Mutating an antibody Fv against a Roizmanbacteria HPt domain

The surface covered by this antibody Fv was a set of helices and adjoining loops on an HPt domain-containing protein from Candidatus Roizmanbacteria. It combined a strongly charged helical face with a more hydrophobic stretch near the C-terminus. None of these binders was made or assayed, so every structure and outcome here is computed.

Target sequence: MTFDIKEYKQSYLDSARLLVNKMKKILLLGPSIEEIKTFHRLAHSLKSQALVMGFQYIGLTGRALEAIFKELLDKKGIIKIDAENIDIYKKALKSVENSLDKIEKNDEEADLTETIKELEEIAGVPVLSLLKLKV

Starting Fv: VH: QVQLVQSGAEVAKPGTSVKLSCKASGYTSTRGRMQWVKQRPGQGLEWIGTIKQKNGDAGYAQKFQGKATLTADKSSKTVYMHLSSLASEDSAVYYCARLEFLGNKEIDYWGQGTSVTVSS VL: DIVMTQSHLSMSTSLGDPVSITCKASQDTDGILAWYQQKPGQSPRRLIYSAANRDIGVPDRFTGSGAGTDFTFTISSVQAEDLAVYYCQQYGWKPWTFGGGTKLEIK

Predicted complex (target, then binder):
Amino acid sequence: MTFDIKEYKQSYLDSARLLVNKMKKILLLGPSIEEIKTFHRLAHSLKSQALVMGFQYIGLTGRALEAIFKELLDKKGIIKIDAENIDIYKKALKSVENSLDKIEKNDEEADLTETIKELEEIAGVPVLSLLKLKV
Amino acid sequence: QVQLVQSGAEVAKPGTSVKLSCKASGYTSTRGRMQWVKQRPGQGLEWIGTIKQKNGDAGYAQKFQGKATLTADKSSKTVYMHLSSLASEDSAVYYCARLEFLGNKEIDYWGQGTSVTVSS
Amino acid sequence: DIVMTQSHLSMSTSLGDPVSITCKASQDTDGILAWYQQKPGQSPRRLIYSAANRDIGVPDRFTGSGAGTDFTFTISSVQAEDLAVYYCQQYGWKPWTFGGGTKLEIK
């Protein structure tokens, strides 16, 4: 059975843009513990929806953000809220937005390698190595 | 070509403490993290915790909270693990390990291990 | 904490035969799973990372597969130097956790 990207593309874009907009709002005002929990759930959804559609870069960006925000909920974790890291998360979400625009126009996502590398350094867990390259 | 060189074997009495070291040589990421792993004789591997070498921020598995304390000396590329209130179950080989990211690859480095023996 | 279960504590095989070691995670690992080999008196050596990628210098008789919570490590033709304990490890979510190990014995 062949997956018809045109049929699902707009539905995906609408959902992904909603997720990203909610995530951006959380970062504007220094997130509370409840907002960190929400961001973690939204990052999981961003990852899952993108991977189902075959958008690996957006999916792995979501994976990195999910890992970071899960550790932020652990008071004994090594990742902490700070302004520099918040700016990095904001830039990552902007890159995802630009990639969604590219999908809408050109049916392909942007290469988010540098975004993922930056998040991976904060997360301290592998992300980019999960990218499945074409043979 | 990173090498992790750990300090020598320790023999200690119960109730005392020891401080183990792990020094990285060769190229390492300045933002890298060092992991610590415990292995009791004839048993499996347990992750103790991690430390960010640049700033000394450390996190621990719950089992090792209060038992192990990780610190870092940025200038010497050395991290330390302090084990407190030593008991017989602390007798083990302790490894440091480091995961580096290079492009879409992961590079794994392990130290040679440090044996700690707690005996009266 | 994600519990990693290796159902066999030991396995016995003959030189040249295939062997497979299994590992089950209590929760999804996002495929971020490694296989380690540890020979007596040595540090662990990673053979497989991210479920299926061979590390540098690892012979191609060693393969990994699986996704989600169920993972398999296979040696296609066992060699004498493969006598070791094999551990799976998830490292996608902290705390990082290891399986209990499976000792491979050569008949």

Numbering runs sequentially along each chain, with no antibody numbering scheme. Binder residues are labelled heavy-chain or light-chain, and unlabelled residues belong to the target. At the start, the light chain lay across the charged face from R63 to E71, the heavy chain reached I78, and both met the stretch from E120 to L130. Each variant was built on, and compared with, the best design so far, called the template.

1. Light-chain Y91F likely made the Fv a looser binder than the template. In CDR-L3, the tyrosine had rested against P126, whereas the phenylalanine only grazed V125. Light-chain Y49 gained contact with S129, and heavy-chain Q65 left K76. Aromatic rings stack well on proline, and the hydroxyl may have helped hold this one in position, although it had no hydrogen bond to the target. The tyrosine stayed.

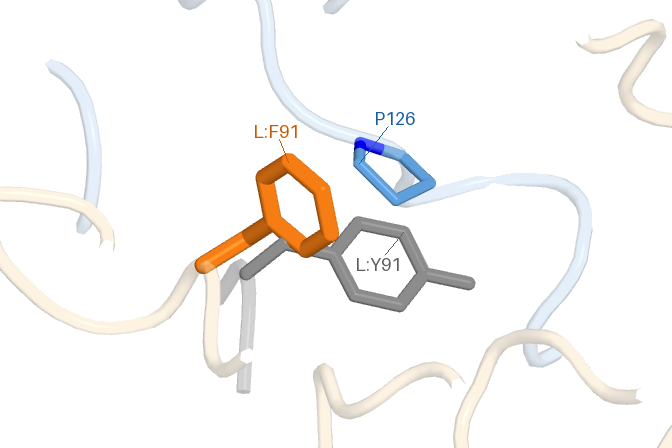
Light-chain Y91F beside P126, with the old side chain gray, the new one orange and target residues blue, as in all the close-ups. Each close-up shows one of several predicted models, with close polar atoms joined by dashes; the description keeps to bonds found in a majority of the models.

2. With light-chain Y49R/S50D, predicted affinity fell steeply. Framework residue Y49 had only brushed S129, while its CDR-L2 neighbor S50 had hydrogen-bonded to it. The variant could not be placed reliably on the target, leaving no new contacts to inspect. Putting two charges beside S129 and the nonpolar L130 may have been costly, but this variant could not separate the mutations, and neither was kept.

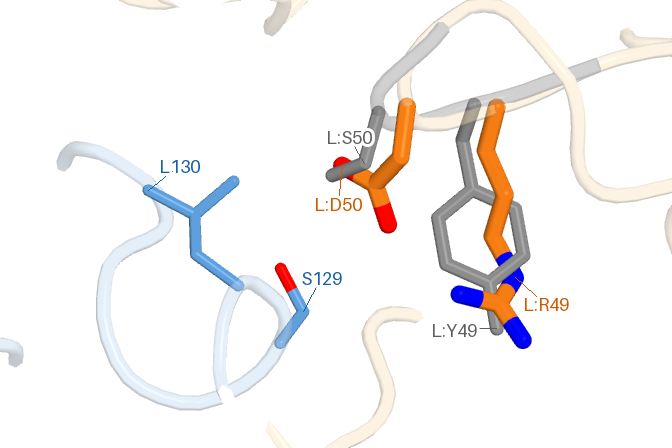
Light-chain Y49R and S50D near S129 and L130.

3. When the binder took on heavy-chain F101N and light-chain D30G, its modelled engagement was severely impaired. Heavy-chain F101, in CDR-H3, had lain across E120, G124, V125 and P126, and light-chain D30, in CDR-L1, had formed salt bridges with K47 and R63. No dependable complex emerged. Asparagine lacks the ring's broad nonpolar face and glycine has no charge to offer, so either loss could have been responsible. The template was unchanged.

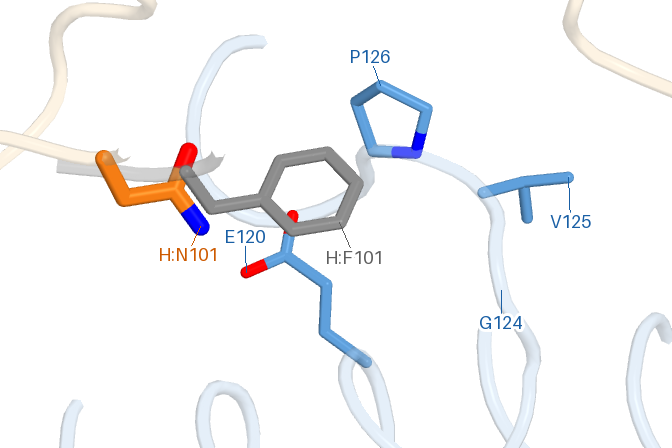
Heavy-chain F101N with E120, G124, V125 and P126.

4. The light-chain D30W variant gave a large predicted loss of affinity. Here the aspartate was replaced on its own, and again the binding mode was left uncertain. Tryptophan would remove an unfavorable approach to E66, but it would also give up the salt bridges to K47 and R63 and bring considerable bulk between them. I infer that this basic spot suited a small acidic side chain, and the aspartate was retained.

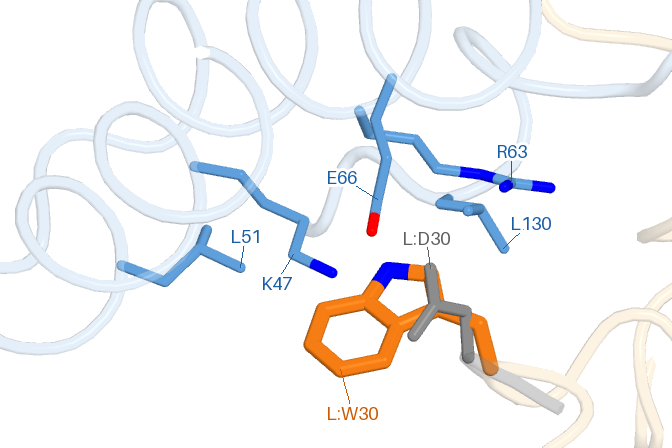
Light-chain D30W among K47, L51, R63, E66 and L130.

5. Heavy-chain R33N likely left the binder neither tighter nor looser. This CDR-H1 arginine had hydrogen-bonded to the I122 backbone and leaned on G124, which the asparagine only just reached. Light-chain K94 found a hydrogen bond to the A123 backbone, while heavy-chain R31 lost its packing against E121 and light-chain W93 its packing against R63. The new bond may have offset the losses in this template. With nothing gained overall, the arginine stayed.

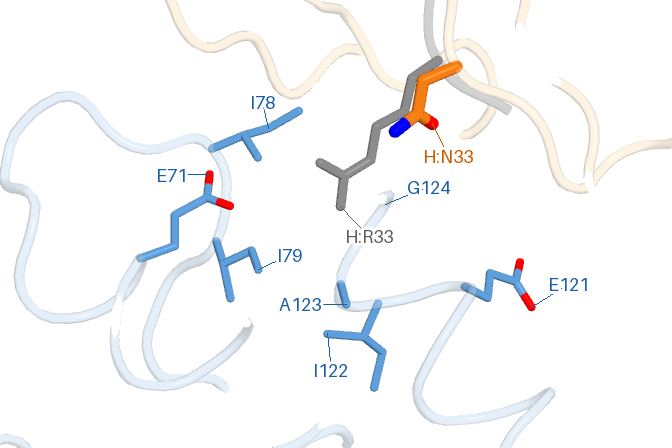
Heavy-chain R33N with E71, I78, I79 and E121 through G124.

6. With heavy-chain R31P and light-chain I32D, computed affinity dropped sharply. Heavy-chain R31, in CDR-H1, had made a salt bridge with E121, and light-chain I32, in CDR-L1, had nestled against P126 and L130. The model gave no trustworthy placement for the variant. Proline would remove the charge pair and constrain the loop, while aspartate would set a charge against nonpolar side chains. Both were plausible liabilities, and both were dropped.

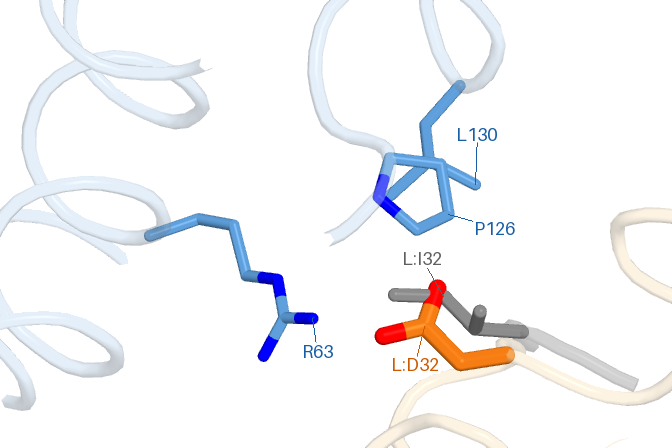
Light-chain I32D near R63, P126 and L130, with the variant laid onto the earlier design's pose.

7. Once the binder took on heavy-chain N104F and light-chain T29V, its predicted engagement was enhanced. In CDR-H3, the asparagine had touched L128, and the phenylalanine reached both L128 and L131. Light-chain position 29, in CDR-L1, made no lasting target contact as either residue. Nearby, light-chain D30 added packing against K47, while heavy-chain R31 lost its packing against E121. Covering leucines with an aromatic ring was the likelier explanation, though an indirect effect of the valine could not be excluded. Both mutations entered the template.

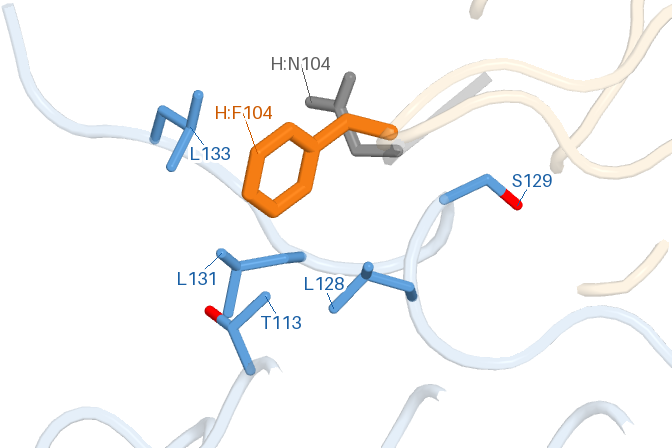
Heavy-chain N104F with T113, L128, S129, L131 and L133.

8. The variant combining heavy-chain I51Y with light-chain I32E/W93N showed a large predicted affinity loss. Heavy-chain I51, in CDR-H2, had not engaged the target. Light-chain I32 had covered P126 and L130, and light-chain W93, in CDR-L3, had spread along R63, E66, A67 and K70. No convincing complex was obtained. Two hydrophobic contacts were replaced by polar groups at once, and the tyrosine might also have disturbed the Fv itself, so the cause remained unassigned. None was carried forward.

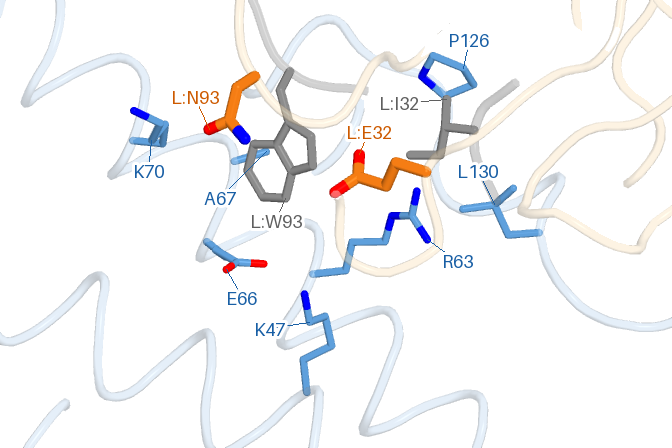
Light-chain W93N and I32E with K47, R63, E66, A67, K70, P126 and L130.

9. Heavy-chain K105E/I107F together with light-chain K94W likely made a tighter binder. In CDR-L3, the lysine's salt bridge to E71 gave way to a tryptophan lying against E71, D74, K76 and G77. In CDR-H3, heavy-chain K105 had skimmed S129, whereas the glutamate paired with K132, which also gained a hydrogen bond from light-chain Y49. Heavy-chain position 107 stayed clear of the target, and a few packing contacts shifted elsewhere. Broader coverage of the loop and the new charge pair could each have helped. All three mutations joined the template.

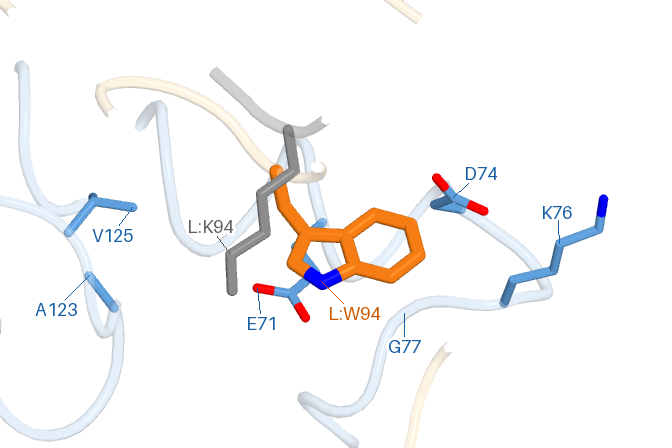
Light-chain K94W with E71, D74, K76, G77, A123 and V125.

10. With light-chain Y49H, the predicted affinity fell. The framework tyrosine's hydrogen bond to K132 disappeared, and the shorter histidine made no persistent contact of its own. R63 also exchanged partners, losing light-chain I32 and gaining light-chain W93. These changes accompanied the decline without establishing its cause, and the histidine was not adopted.

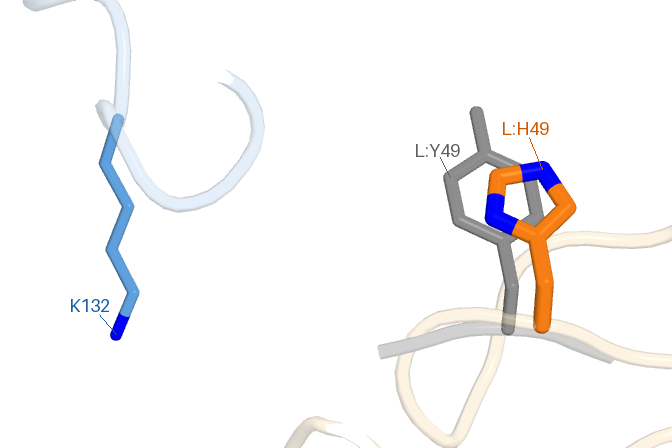
Light-chain Y49H near K132.

11. When the binder took on light-chain Y49R, its engagement was predicted to improve. Like histidine, arginine lost the bond to K132 and had no stable target contact, so that bond could not by itself account for either result. Heavy-chain F104 extended to T113, while heavy-chain E105 lost its salt bridge to K132 and heavy-chain E106 its hydrogen bond to S129. The contacts did not explain the gain, though CDR-H3 may have settled differently. Arginine entered the template. Its effect here cast suspicion on light-chain S50D in variant 2, albeit in a different background.

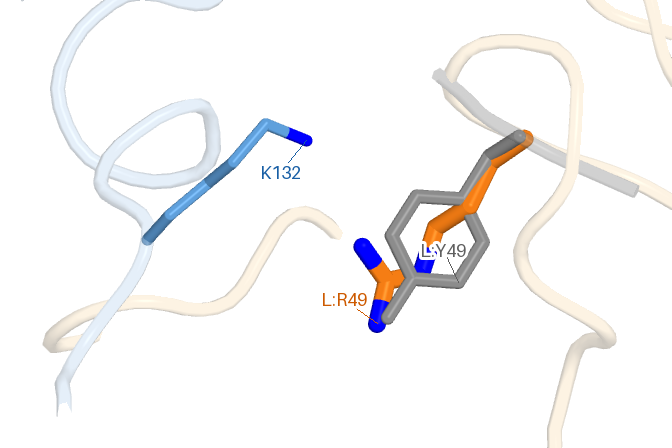
Light-chain Y49R near K132.

12. The light-chain R49Y/W94K variant, restoring two starting residues, gave a predicted loss of affinity. The tyrosine only brushed S129. The lysine recovered its salt bridge to E71 but surrendered the tryptophan's coverage of the D74 to G77 loop, including a hydrogen bond to D74. Heavy-chain R33, which in this template bonded to E71 and the A123 backbone, lost both, and heavy-chain F104 left T113. Lysine may have competed with that arginine for E71, but reversing position 49 could alone have caused a decline. The template stood.

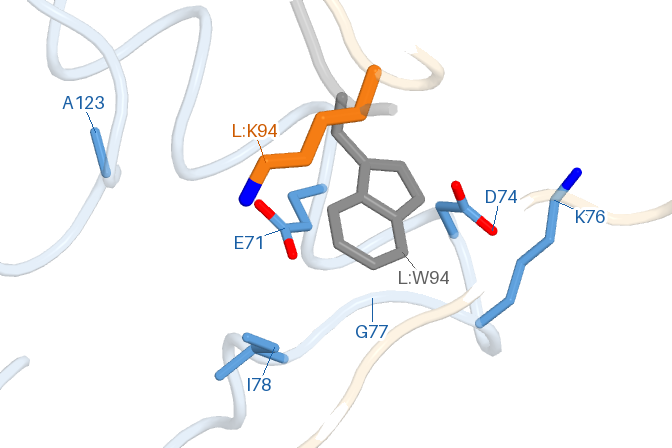
Light-chain W94K with E71, D74, K76, G77, I78 and A123.

13. Heavy-chain R33T likely loosened binding. The arginine now paired with E71, lay against I78 and hydrogen-bonded to the backbone of I122 and A123, whereas threonine scarcely reached G124. Light-chain W94 also lost its packing against D74 and K76, and new polar contacts from heavy-chain R31, K52 and K54 apparently did not compensate. Shortening this side chain had been neutral in variant 5, so the arginine probably mattered more once its network had grown, although the replacements also differed. It was retained.

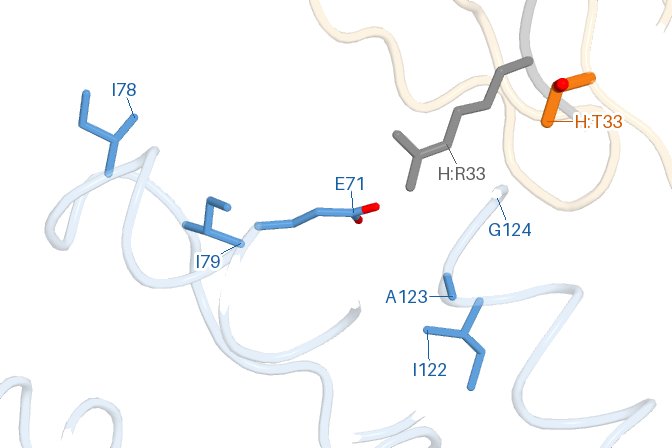
Heavy-chain R33T with E71, I78, I79, I122, A123 and G124.

14. With heavy-chain R31Y/G103R and light-chain Y91W, modelled affinity fell a long way. Heavy-chain Y31 replaced the arginine's current salt bridge to E84 with a hydrogen bond and rested against E121 and I122. In CDR-H3, where glycine had grazed L128, heavy-chain R103 made a backbone hydrogen bond to K117. Light-chain W91 still met P126. Elsewhere, heavy-chain F104 lost L131 and light-chain I32 lost R63. The missing charge pair or a reshaped CDR-H3 may have contributed, but the contacts hardly explained so large a drop. All three were discarded.

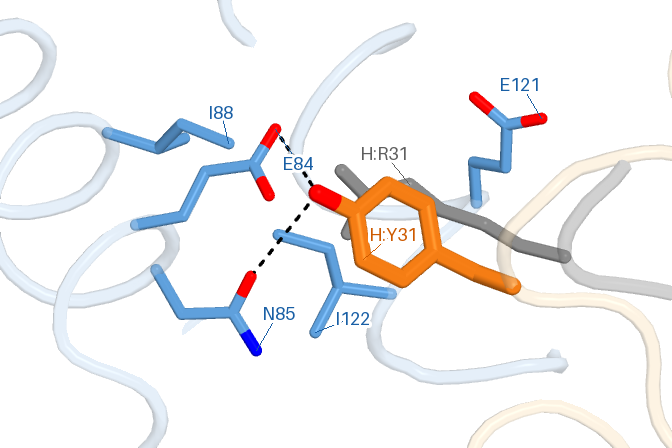
Heavy-chain R31Y with E84, N85, I88, E121 and I122.

15. When the binder took on light-chain I32E, its predicted engagement was impaired. Isoleucine had fitted against R63, P126 and L130, whereas glutamate formed salt bridges with R63 and K70, and the whole Fv shifted. Heavy-chain F101 lost P126, and heavy-chain R33 and T50 lost I78. New salt bridges, including those to E118 and K75, seemingly could not replace that nonpolar packing. This agreed with variants 6 and 8, which also carried an acid here. Isoleucine stayed.

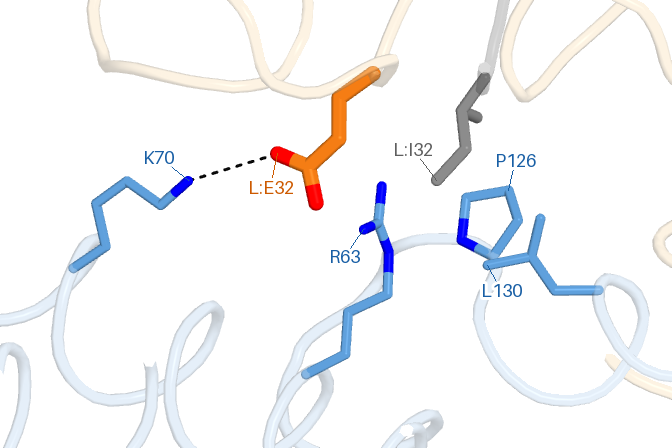
Light-chain I32E with R63, K70, P126 and L130.

16. The heavy-chain G59K variant gave a predicted affinity loss. This CDR-H2 glycine had sat at the fringe of K76 and I78, and lysine reached out to form a salt bridge with E71. Despite some gains elsewhere, heavy-chain R33 and T50 came away from I78, and the arginine lost its bond to the A123 backbone. The added side chain probably crowded an existing network, so the glycine was kept.

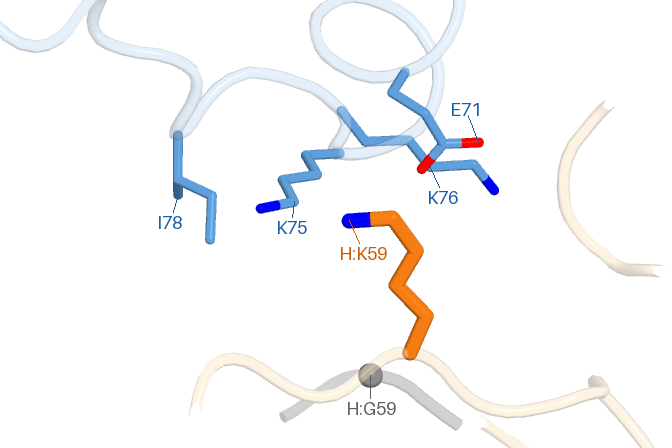
Heavy-chain G59K with E71, K75, K76 and I78.

The best design overall was variant 11, carrying heavy-chain N104F/K105E/I107F and light-chain T29V/Y49R/K94W. It was predicted to bind far better than the starting Fv, with a confidently modelled interface.

Final Fv: VH: QVQLVQSGAEVAKPGTSVKLSCKASGYTSTRGRMQWVKQRPGQGLEWIGTIKQKNGDAGYAQKFQGKATLTADKSSKTVYMHLSSLASEDSAVYYCARLEFLGFEEFDYWGQGTSVTVSS VL: DIVMTQSHLSMSTSLGDPVSITCKASQDVDGILAWYQQKPGQSPRRLIRSAANRDIGVPDRFTGSGAGTDFTFTISSVQAEDLAVYYCQQYGWWPWTFGGGTKLEIK

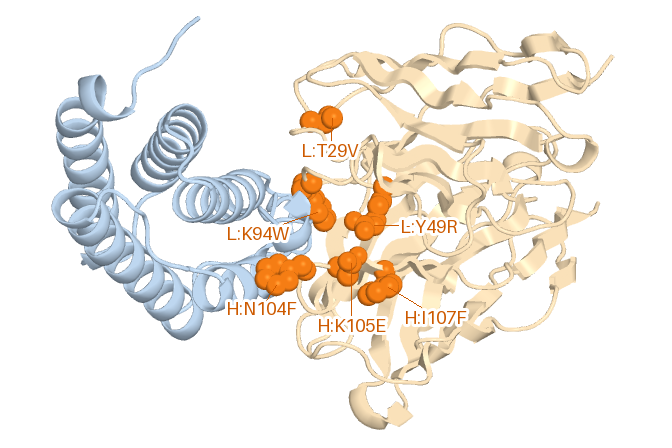
The whole final complex, with the target pale blue, the binder pale orange and the side chains that differ from the start as orange spheres.

For this target, the predictions favored nonpolar coverage of the stretch around P126, using light-chain Y91, with its hydroxyl, and light-chain I32. Aromatic rings at heavy-chain 101 and 104 covered that stretch and the nearby leucines, while tryptophans at light-chain 93 and 94 covered the charged helix and the loop after it. Those four positions were only ever changed alongside others, so their individual worth was less certain.

Charge was favored at particular places: a small acid at light-chain 30 facing K47 and R63, and, in the later template, a long basic side chain at heavy-chain 33 reaching E71 and the I122 and A123 backbone. Arginine was also preferred at light-chain 49, for reasons the contacts left open. The predictions argued against tryptophan at light-chain 30, acids at light-chain 32, histidine at light-chain 49 and lysine at heavy-chain 59, and more generally against gaining a salt bridge at the expense of packing around P126 or I78.